# Antibody Fv design against a cytochrome b5 heme-binding domain

The target is a eukaryotic cytochrome b5 heme-binding domain-containing protein.

Target sequence: MERRLGAVELSKYNGRDEAPIYISVKGVVYDCSAAAEFYGPGASYHVFAGKEVSRCLAKMLISDEEANAGWCNLTEEHREALDEWSAKYNEKYPVVGRFLPDDQFEERGAAMEP

Starting Fv, numbered sequentially along VH and along VL: VH: EVQLQESGPSLVKPSQTLSLTCSVTGDSQRMLYWSWIRKFPGNKLEYMGYILQDLERGYHPSLKSRISITRDTSKNQHYLQLSSVTTEDTATYYCANTFNGYWGEGTLVTVSA VL: DIVLTQSPATLSVTPGDSVSLSCRASQSIGKRLHWYQQKSHESPRLLIKYASNLLSGIPSRFSGSGSGTDFTLSINSVETEDFGMYFCQQSKGRLETFGGGTKLEIK

The predicted pose of the binder on its target:
């Protein structure tokens, strides 16, 4: 019943060509289309649109390099920040479904600096 | 590289409002967290407050009634306003991202009649 | 507020000496304690994050230890460039605090 979106499917929802804006945080996909001034094409946080951004939010970075990668190697401070971000997204935006990680998701994250 | 630069007046009279601007360049647009810190004569550092994207602000309890931290995303700038200043507000003011470890050069502000 | 107490206030040493600087927190902060160096007329420079994680580009003679309430910054064989102020900073809450600082000066 719950919609599941992998990285390829999620990337279609980046606000381009009038598409909705979806963003995944802690594996929960949110419809952030109402916040196009932040996430739309050309906007400051557009890097997040259509991506799993848990690492980005945890480290408080707008980074394409940190997107779509597992966050298991993050510090306690990073995880606390991520939990706070997750609560804010859940309060502000409707849930679409769950993010479906690919086979390399955790390996990519583990290879990155915490 | 991220570079932060404070700007504003170096001399402010008591009871006035101190207004400072932090201008951010480099890959600074990749950061979600900004803070203001000041260093008093005698080498004491005070964390004044922060702004988190457009979602949240937090201020030191002793400053709550007189401080405002705001952002202008179109100019990539963050602002500090501190009202009703006294000579005890004389300090070097830094904008910083202490979460990621970036600091501006600092600007000395003297409050004097 | 979480109060950080640094000791000693001043530490006078000869280059080549090894030293330890103390930071004590008023309540447990886990490993959310960070160390800064500030030389005259410069901005603070982050040396160590999370009690013991040395930042890239910082000399290996610097190290940190501790957890909970008691933290130590160690400098093995002080060099002339190391003289200046050292501050600890906590990040358990978003409203951070700094210690009062330790001045490392030449004897």
């Amino acid at each position: 019943m719950e919609r599941r979106l992998g990285a390829v499917e999620l990337s279609k929802y980046n606000g381009r060509d009038e598409a909705p804006i979806y963003i995944s945080v802690k594996g929960v996909v949110y419809d952030c289309s109402a916040a196009a001034e932040f996430y739309g094409p050309g906007a400051s946080y557009h890097v997040f649109a259509g991506k799993e951004v848990s690492r980005c939010l945890a480290k408080m970075l707008i980074s394409d390099e940190e997107a779509n990668a597992g966050w298991c190697n993050l510090t306690e401070e990073h995880r606390e920040a991520l939990d706070e971000w997750s609560a804010k997204y859940n309060e502000k935006y409707p849930v679409v479904g769950r993010f479906l990680p690919d086979d390399q998701f955790e390996e990519r994250g583990a290879a990155m600096e915490p | 590289e991220v570079q932060l630069q404070e700007s504003g007046p170096s001399l402010v009279k008591p009871s006035q409002t101190l207004s400072l601007t932090c201008s951010v360049t480099g890959d600074s647009q990749r950061m979600l967290y900004w803070s203001w810190i000041r260093k008093f004569p005698g080498n004491k550092l005070e964390y004044m407050g922060y702004i988190l994207q457009d979602l949240e602000r937090g201020y030191h309890p002793s400053l709550k009634s007189r401080i405002s931290i705001t952002r202008d995303t179109s100019k990539n700038q963050h602002y500090l306003q501190l009202s009703s200043v006294t000579t005890e507000d004389t300090a070097t003011y830094y904008c910083a991202n202490t979460f990621n470890g970036y600091w501006g050069e600092g600007t000395l502000v003297t409050v004097s009649a | 507020d979480i109060v950080l107490t640094q000791s000693p206030a001043t530490l006078s040493v000869t280059p080549g000496d090894s030293v330890s600087l103390s930071c004590r927190a008023s309540q447990s902060i886990g490993k959310r304690l960070h160390w800064y160096q500030q030389k005259s007329h410069e901005s603070p420079r982050l040396l160590i994050k999370y009690a013991s994680n040395l930042l890239s580009g910082i000399p290996s003679r610097f190290s940190g230890s501790g957890s909970g309430t008691d933290f130590t910054l160690s400098i093995n064989s002080v060099e002339t460039e190391d003289f200046g102020m050292y501050f600890c900073q906590q990040s358990k809450g978003r409203l951070e605090t700094f210690g009062g600082g330790t001045k490392l000066e030449i004897k």

Nothing here is measured: all structures and effects on binding are a model's predictions.

## Trial 1

The variant with VH Asn100→His and VL Gly93→Phe is predicted to perform better than its parent, the starting design. In CDR-H3, VH His100 keeps the asparagine's hydrogen bond to the target's Lys59 backbone and adds contact with target Met60 and Leu61, although VH Tyr33 loses Met60. An imidazole offers both a polar edge and a flat face, which plausibly suits this spot. Position 93 in CDR-L3 makes no lasting contact before or after. Both edits carry forward.

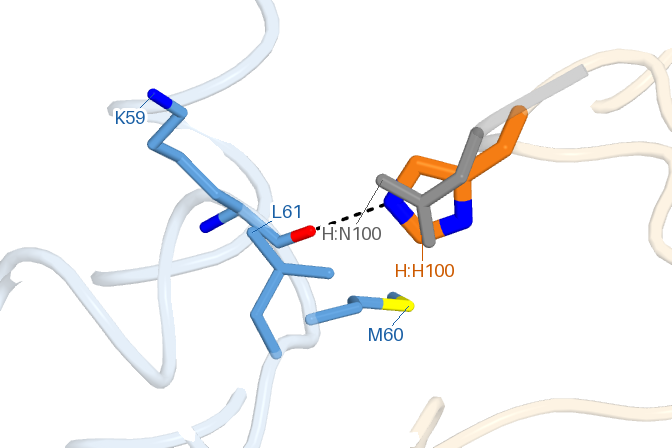
VH Asn100→His beside target Lys59, Met60 and Leu61, with the old side chain gray, the new one orange and the target blue. The close-ups each come from a single predicted structure, whose polar contacts are dashed; the discussion ignores those that don't recur across predictions.

## Trial 2

VH Gln53→Val with VH Phe99→Leu is classed by the model as affinity-reducing. In CDR-H2, valine still touches the target's Tyr45 but gives up glutamine's hydrogen bond to Tyr39 and its contact with Trp85. In CDR-H3, leucine keeps Met60 and loses Lys59. Both side chains shrink, and the lost reach may outweigh small gains elsewhere. The parent stays.

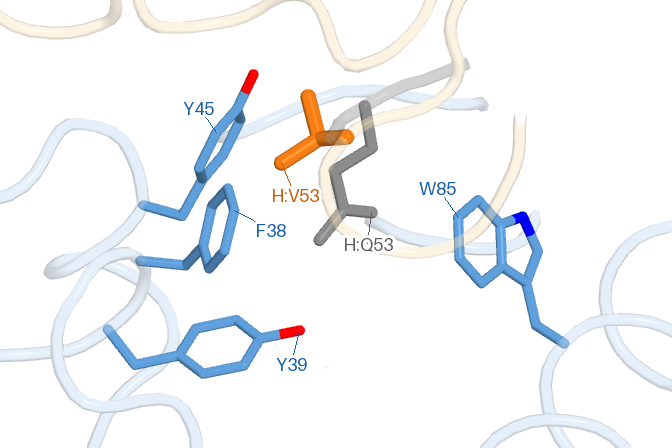
VH Gln53→Val near target Tyr39, Tyr45 and Trp85.

## Trial 3

Pairing VH Leu32→Arg with VL Arg94→Leu gives a large predicted loss in affinity, and the complex cannot be modelled reliably. In the parent, VH Leu32 of CDR-H1 nestles among the target's Tyr45, Met60, Leu61, Ile62 and Trp85, and bonds backbone to backbone with Met60. Burying a charge there is the likely problem, since VL Arg94 has no stable contact to lose.

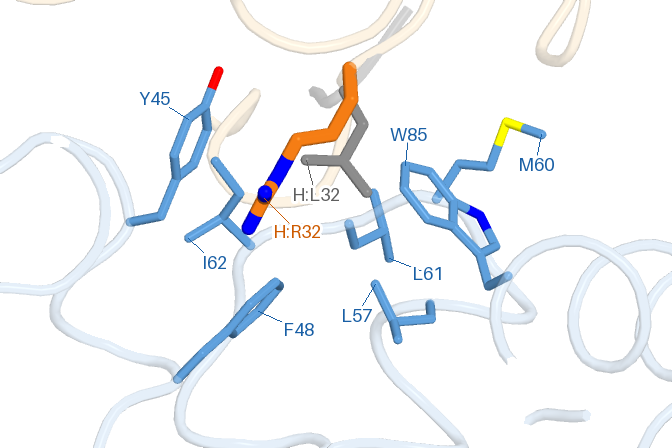
VH Leu32→Arg, laid onto the parent's pose, among target Tyr45, Met60, Ile62 and Trp85.

## Trial 4

VH Arg30→Tyr with VH Leu32→Trp appears strongly detrimental to predicted binding. No dependable pose emerges. The parent's VH Arg30 lies against the target's Ile62 and shares a backbone hydrogen bond with it. Tryptophan may be too bulky for the hydrophobic site around VH Leu32, though the tyrosine could also contribute.

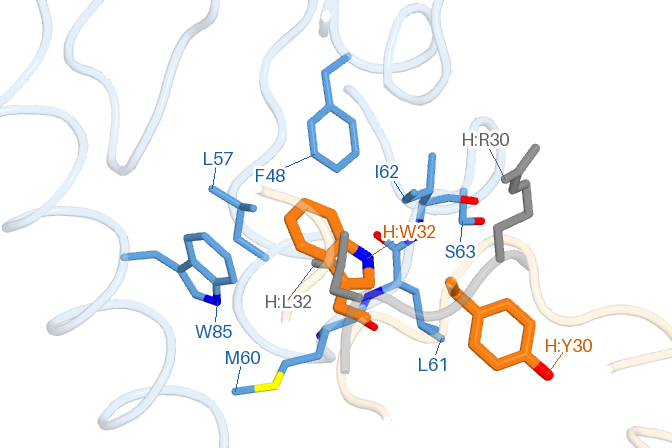
VH Leu32→Trp and Arg30→Tyr, laid onto the parent's pose, near target Met60, Ile62 and Trp85.

## Trial 5

With VH Gln53→Tyr and VH Phe99→Leu, the binder is expected to hold the target far less firmly. Its placement is too uncertain to read contacts. Trial 2 has the same leucine and a milder loss, so tyrosine looks worse than valine at VH 53. A rigid ring may fit poorly where glutamine reaches the target's Tyr39, Tyr45 and Trp85.

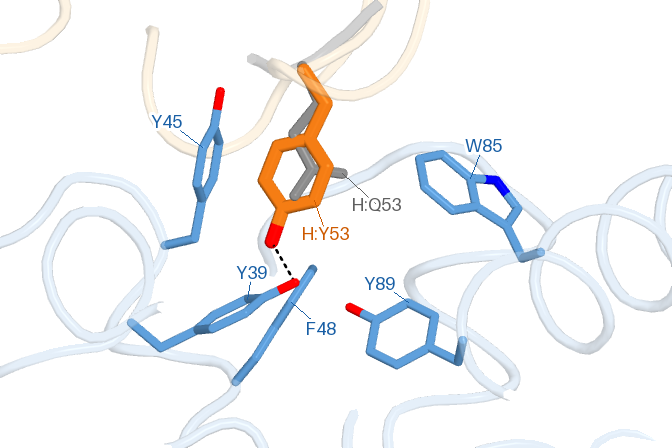
VH Gln53→Tyr near target Tyr39, Tyr45 and Trp85.

## Trial 6

The VH Gln29→Val and VH His100→Arg variant performs far worse than the parent in the model. It has no trustworthy pose. VH Gln29 only grazes the target's Ile62, so replacing the histidine is the more probable cause. Arginine would bring a long, positive side chain close to target Lys59.

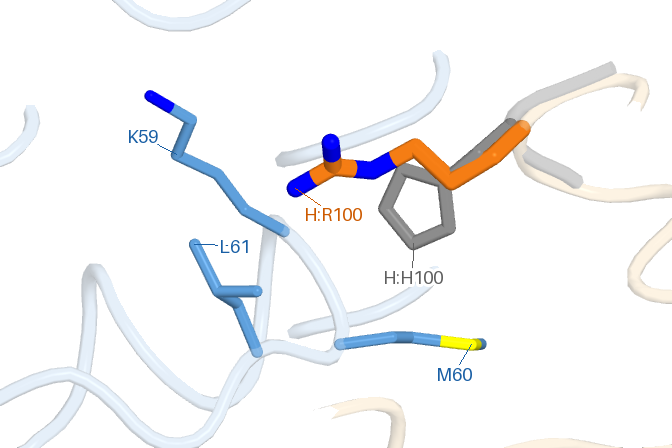
VH His100→Arg beside target Lys59, Met60 and Leu61.

## Trial 7

For VH Glu56→Gln with VH His100→Leu, the computed classification is strongly affinity-reducing. The model cannot settle on a complex. Glutamine lacks the charge for the parent's salt bridge to target Lys88, and leucine's side chain cannot hydrogen-bond to the Lys59 backbone. Either loss could matter.

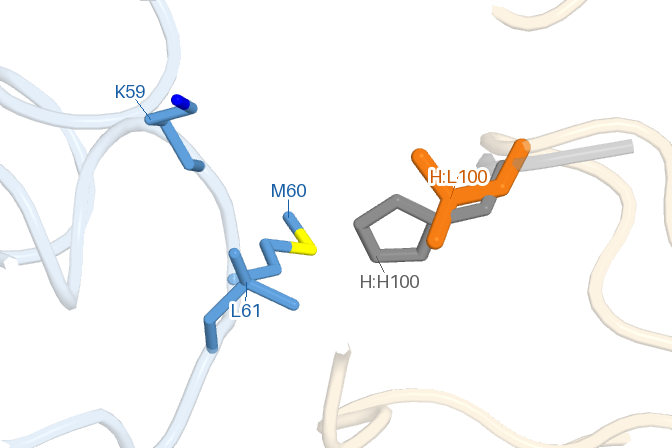
VH His100→Leu, laid onto the parent's pose, beside target Lys59, Met60 and Leu61.

## Trial 8

VH Leu55→Met with VH Phe99→Tyr yields essentially no change in predicted affinity. The CDR-H2 methionine extends leucine's contact with the target's Trp85 to Lys88, Tyr89 and Lys92. The tyrosine keeps Lys59 and Met60 and adds a hydrogen bond to the Ala58 backbone. The added contacts do not explain the flat result, and the parent stays.

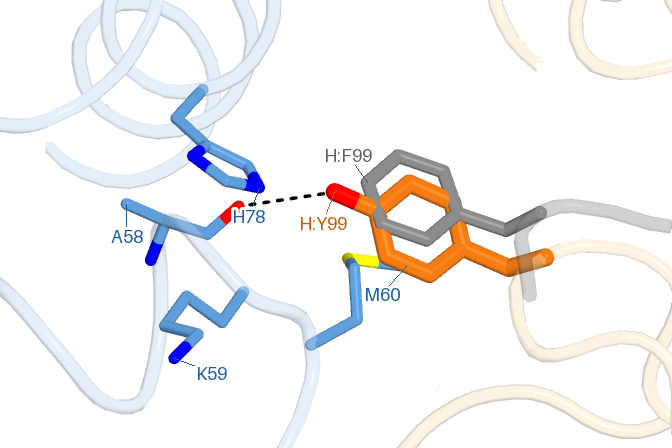
VH Phe99→Tyr near target Ala58, Lys59 and Met60.

## Trial 9

VH Arg30→Gly with VH Leu52→His appears very harmful to modelled binding. No reliable pose is found. Glycine removes the side chain resting on the target's Ile62 and may loosen the backbone that bonds to it. Histidine puts a polar ring where leucine meets target Trp85. The two effects cannot be separated.

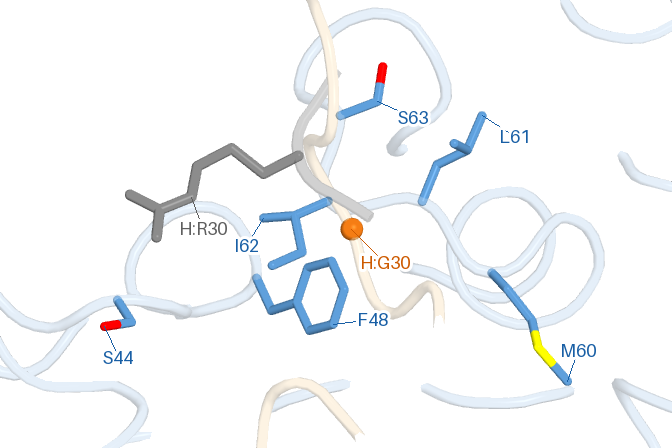
VH Arg30→Gly, laid onto the parent's pose, near target Leu61, Ile62 and Ser63.

## Trial 10

With VH Arg30→Lys and VH Phe99→Tyr, the binder is predicted to hold the target less firmly. Lysine preserves both the backbone bond and the packing with the target's Ile62. Tyrosine keeps Met60 but loses Lys59, and the Ala58 bond of trial 8 is absent. This points tentatively to the tyrosine, even though VH His100 gains a bond to the Met60 backbone.

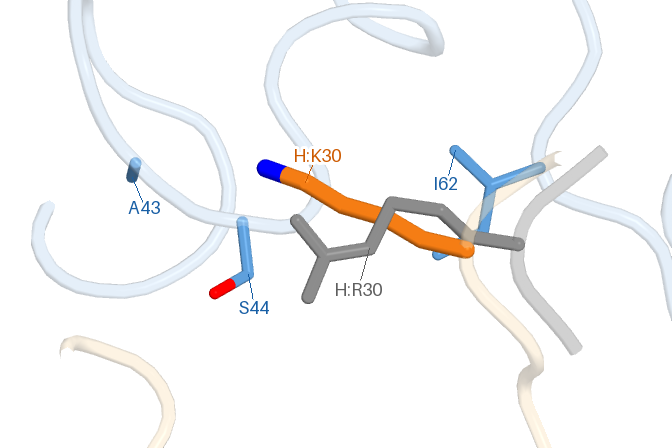
VH Arg30→Lys near target Ser44 and Ile62.

## Trial 11

The variant carrying VH Leu32→Pro and VL Gly30→Arg outperforms the parent in the prediction. In CDR-L1, arginine forms salt bridges with the helical target residues Glu76 and Glu80, where glycine has no steady contact. Proline stays against Met60, Ile62 and Trp85, but loses Tyr45, Leu61 and the Met60 backbone bond. VH His100 now bonds to that backbone, and VH Gln53 to Tyr89.

Charge complementarity is a likely source of the gain, though a compact, nonpolar proline may also help by stiffening CDR-H1. This variant becomes the parent.

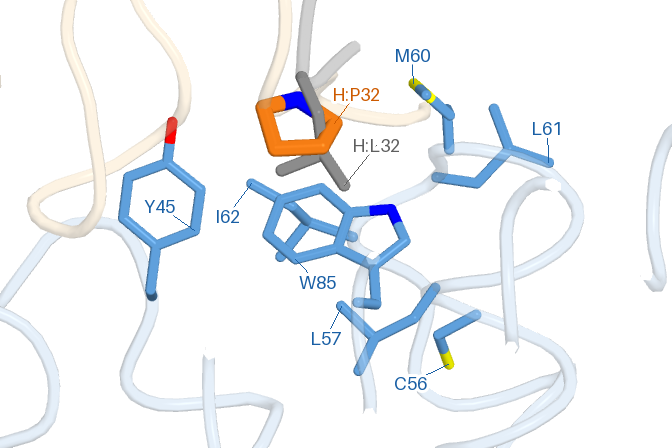
VH Leu32→Pro among target Met60, Ile62 and Trp85.

## Trial 12

VH Glu56→Asp with VH Phe99→Tyr falls in the affinity-reducing class, by prediction. The shorter aspartate retains the salt bridge to the target's Lys88, while tyrosine keeps Lys59 and Met60 but loses Glu77 and His78. The VH His100 bond to Lys59 and a salt bridge from framework VL Lys49 to Glu77 also disappear. Small changes thus seem able to disturb neighbouring contacts.

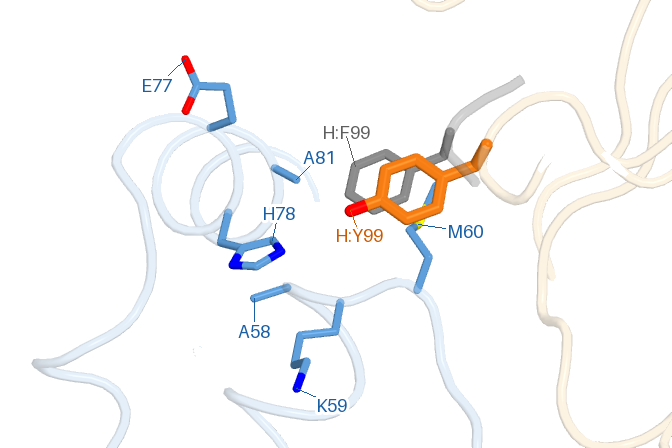
VH Phe99→Tyr near target Lys59, Met60, Glu77 and His78.

## Trial 13

VH Leu52→Gly with VH Asp54→Glu brings a computed loss in affinity. Glutamate keeps aspartate's contact with the target's Phe38, its Lys92 salt bridge and its Tyr93 hydrogen bond, trading a backbone bond with Lys92 for a bond to Tyr39. Glycine abandons Trp85 and Lys88 and only brushes Tyr45. VH Pro32 and VH Leu55 also leave Trp85, so poorer coverage of that ring is a plausible cause.

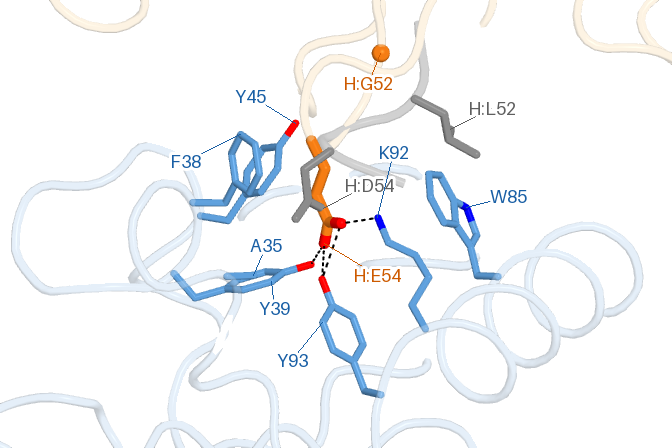
VH Asp54→Glu and Leu52→Gly near target Phe38, Tyr39, Trp85 and Lys92.

## Trial 14

VH Tyr33→Met with VH Glu56→Asp appears highly unfavorable for predicted binding. Methionine still touches the target's Met60 and aspartate still pairs with Lys88, but VH Leu52 loses Lys88, and both VH Phe99 and VL Lys49 lose Glu77. The drop exceeds that of trial 12, which shares the aspartate. The tyrosine ring may support the surrounding loops, though its own contacts do not explain so large an effect.

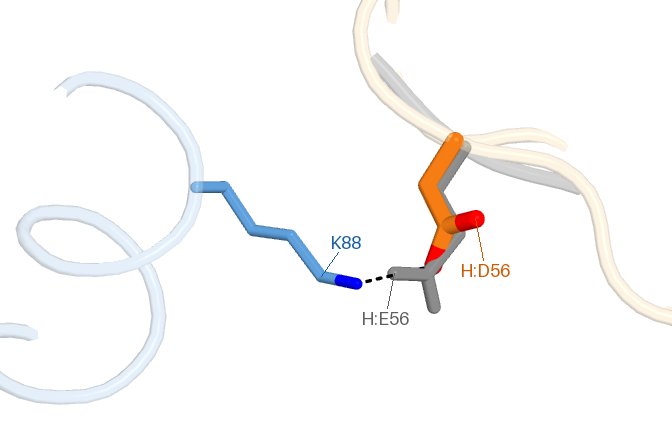
VH Glu56→Asp beside target Lys88.

## Trial 15

With VH Arg30→Lys and VH Leu55→Tyr, the binder is expected to grip the target more firmly. Lysine reproduces arginine's contacts with the target's Ile62. Tyrosine leaves leucine's site around Trp85, Lys88, Tyr89 and Tyr93 to lie against Phe38 and hydrogen-bond to Lys92. VH Gln29 gains a bond to Ser63 and VH Asp54 one to Tyr45, while VH Gln53 loses Tyr89.

A ring with a polar tip suits this mixed aromatic and charged surface. Tyrosine is the likelier contributor, although it is not tested alone. Both edits carry forward.

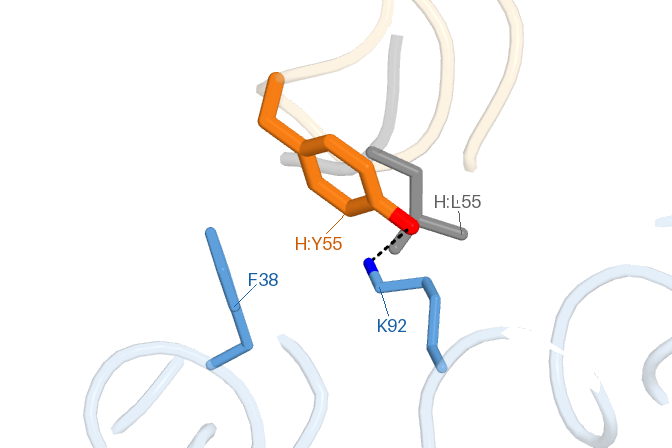
VH Leu55→Tyr near target Phe38 and Lys92, with the parent laid onto the new pose.

## Trial 16

The VH Gln29→Leu and VH Met31→Tyr variant is modelled as performing better than the parent. Leucine gives up glutamine's contacts with the target's Leu61 and Ser63 and makes no lasting ones. Tyrosine rests on Leu61, which methionine only skims, and the side chain of VH Lys30 moves from Ile62 to Leu61. VH Gln53 trades its packing with Tyr45 and Trp85 for a backbone hydrogen bond with Tyr45, and VH Asp54 bonds to Ser44.

Covering Leu61 with a broad ring may explain the gain, as may the rearranged CDR-H2. This variant is the new parent.

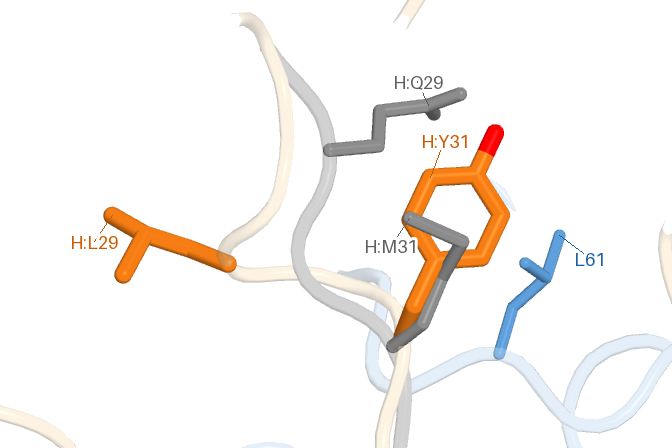
VH Gln29→Leu and Met31→Tyr near target Leu61, with the parent laid onto the new pose.

## Trial 17

The model classes VH Gln53→Phe with VL Lys31→Arg as strongly affinity-reducing. Arginine keeps lysine's salt bridge to the target's Glu76. Phenylalanine reaches Tyr45, Phe48, Ile62 and Trp85, but forfeits glutamine's hydrogen bonds with Ser44 and Tyr45. VH Pro32 loses Tyr45, VH Tyr55 loses Trp85, and the VH Asp54 bond shifts from Ser44 to Tyr45. The ring seems to win hydrophobic contact by displacing its neighbours.

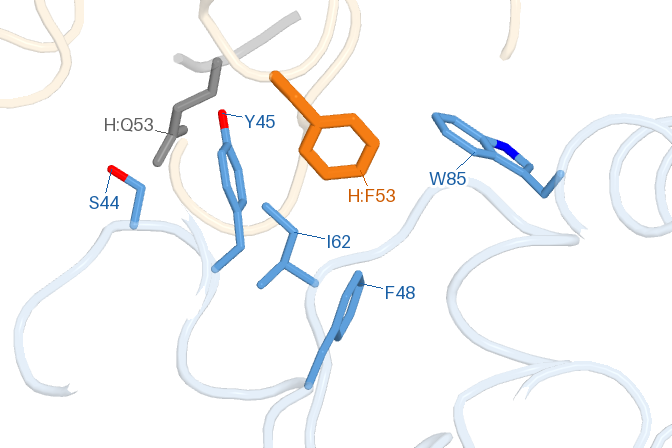
VH Gln53→Phe among target Ser44, Tyr45, Phe48, Ile62 and Trp85.

## Trial 18

VH Gln53→Phe with VH Phe99→Tyr produces a large loss in predicted affinity. Phenylalanine takes the same hydrophobic site, and the bonds from VH 53 and 54 to the target's Ser44 are lost again. Tyrosine adds a bond to the Ala58 backbone, while VL Lys31 loses its Glu76 salt bridge. Similar losses with different partner edits implicate VH Phe53.

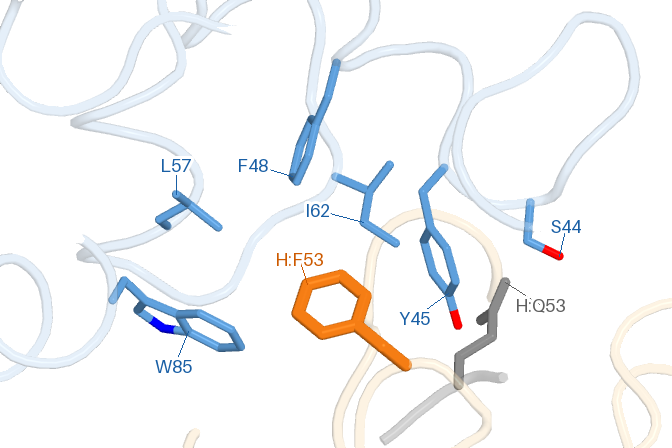
VH Gln53→Phe near target Ser44, Tyr45, Phe48 and Trp85.

## What the target favors

The best design comes from trial 16 and is predicted to bind far better than the start, with a confidently modelled interface. It carries VH Leu29, Lys30, Tyr31, Pro32, Tyr55 and His100, plus VL Arg30 and Phe93.

Final sequence: VH: EVQLQESGPSLVKPSQTLSLTCSVTGDSLKYPYWSWIRKFPGNKLEYMGYILQDYERGYHPSLKSRISITRDTSKNQHYLQLSSVTTEDTATYYCANTFHGYWGEGTLVTVSA VL: DIVLTQSPATLSVTPGDSVSLSCRASQSIRKRLHWYQQKSHESPRLLIKYASNLLSGIPSRFSGSGSGTDFTLSINSVETEDFGMYFCQQSKFRLETFGGGTKLEIK

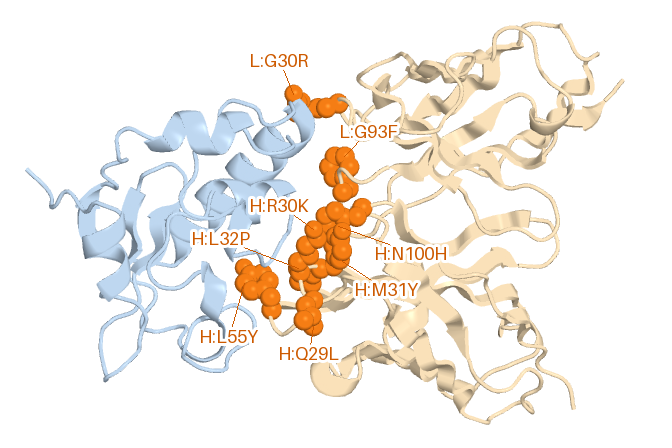
The final complex, with the target pale blue, the binder pale orange and side chains that differ from the start as orange spheres.

Because edits come in pairs, preferences at single positions are inferences. Around the target's Lys59, Met60, Leu61 and Ile62, the predictions favor close packing combined with backbone hydrogen bonds. That means a compact nonpolar residue at VH 32, tyrosines at VH 31 and 33, phenylalanine at VH 99, histidine at VH 100, and lysine or arginine at VH 30.

In CDR-H2, they favor VH Leu52 against target Trp85, polar VH Gln53 and Asp54 at Ser44, and VH Tyr55 between Phe38 and Lys92. VH Glu56 is worth keeping, although its Lys88 salt bridge is absent from the final model. The target's acidic patch of Glu76, Glu77, Glu80 and Glu84 calls for positive side chains at VL 30, 31, 32 and 49, with VL Tyr50 alongside.

The predictions argue against arginine or tryptophan at VH 32, aromatics at VH 53, glycine at VH 30 or 52, and arginine or leucine at VH 100. No variant with VH Tyr99 improves on its parent, even when it adds a hydrogen bond. New contacts appear most useful when the surrounding polar network survives.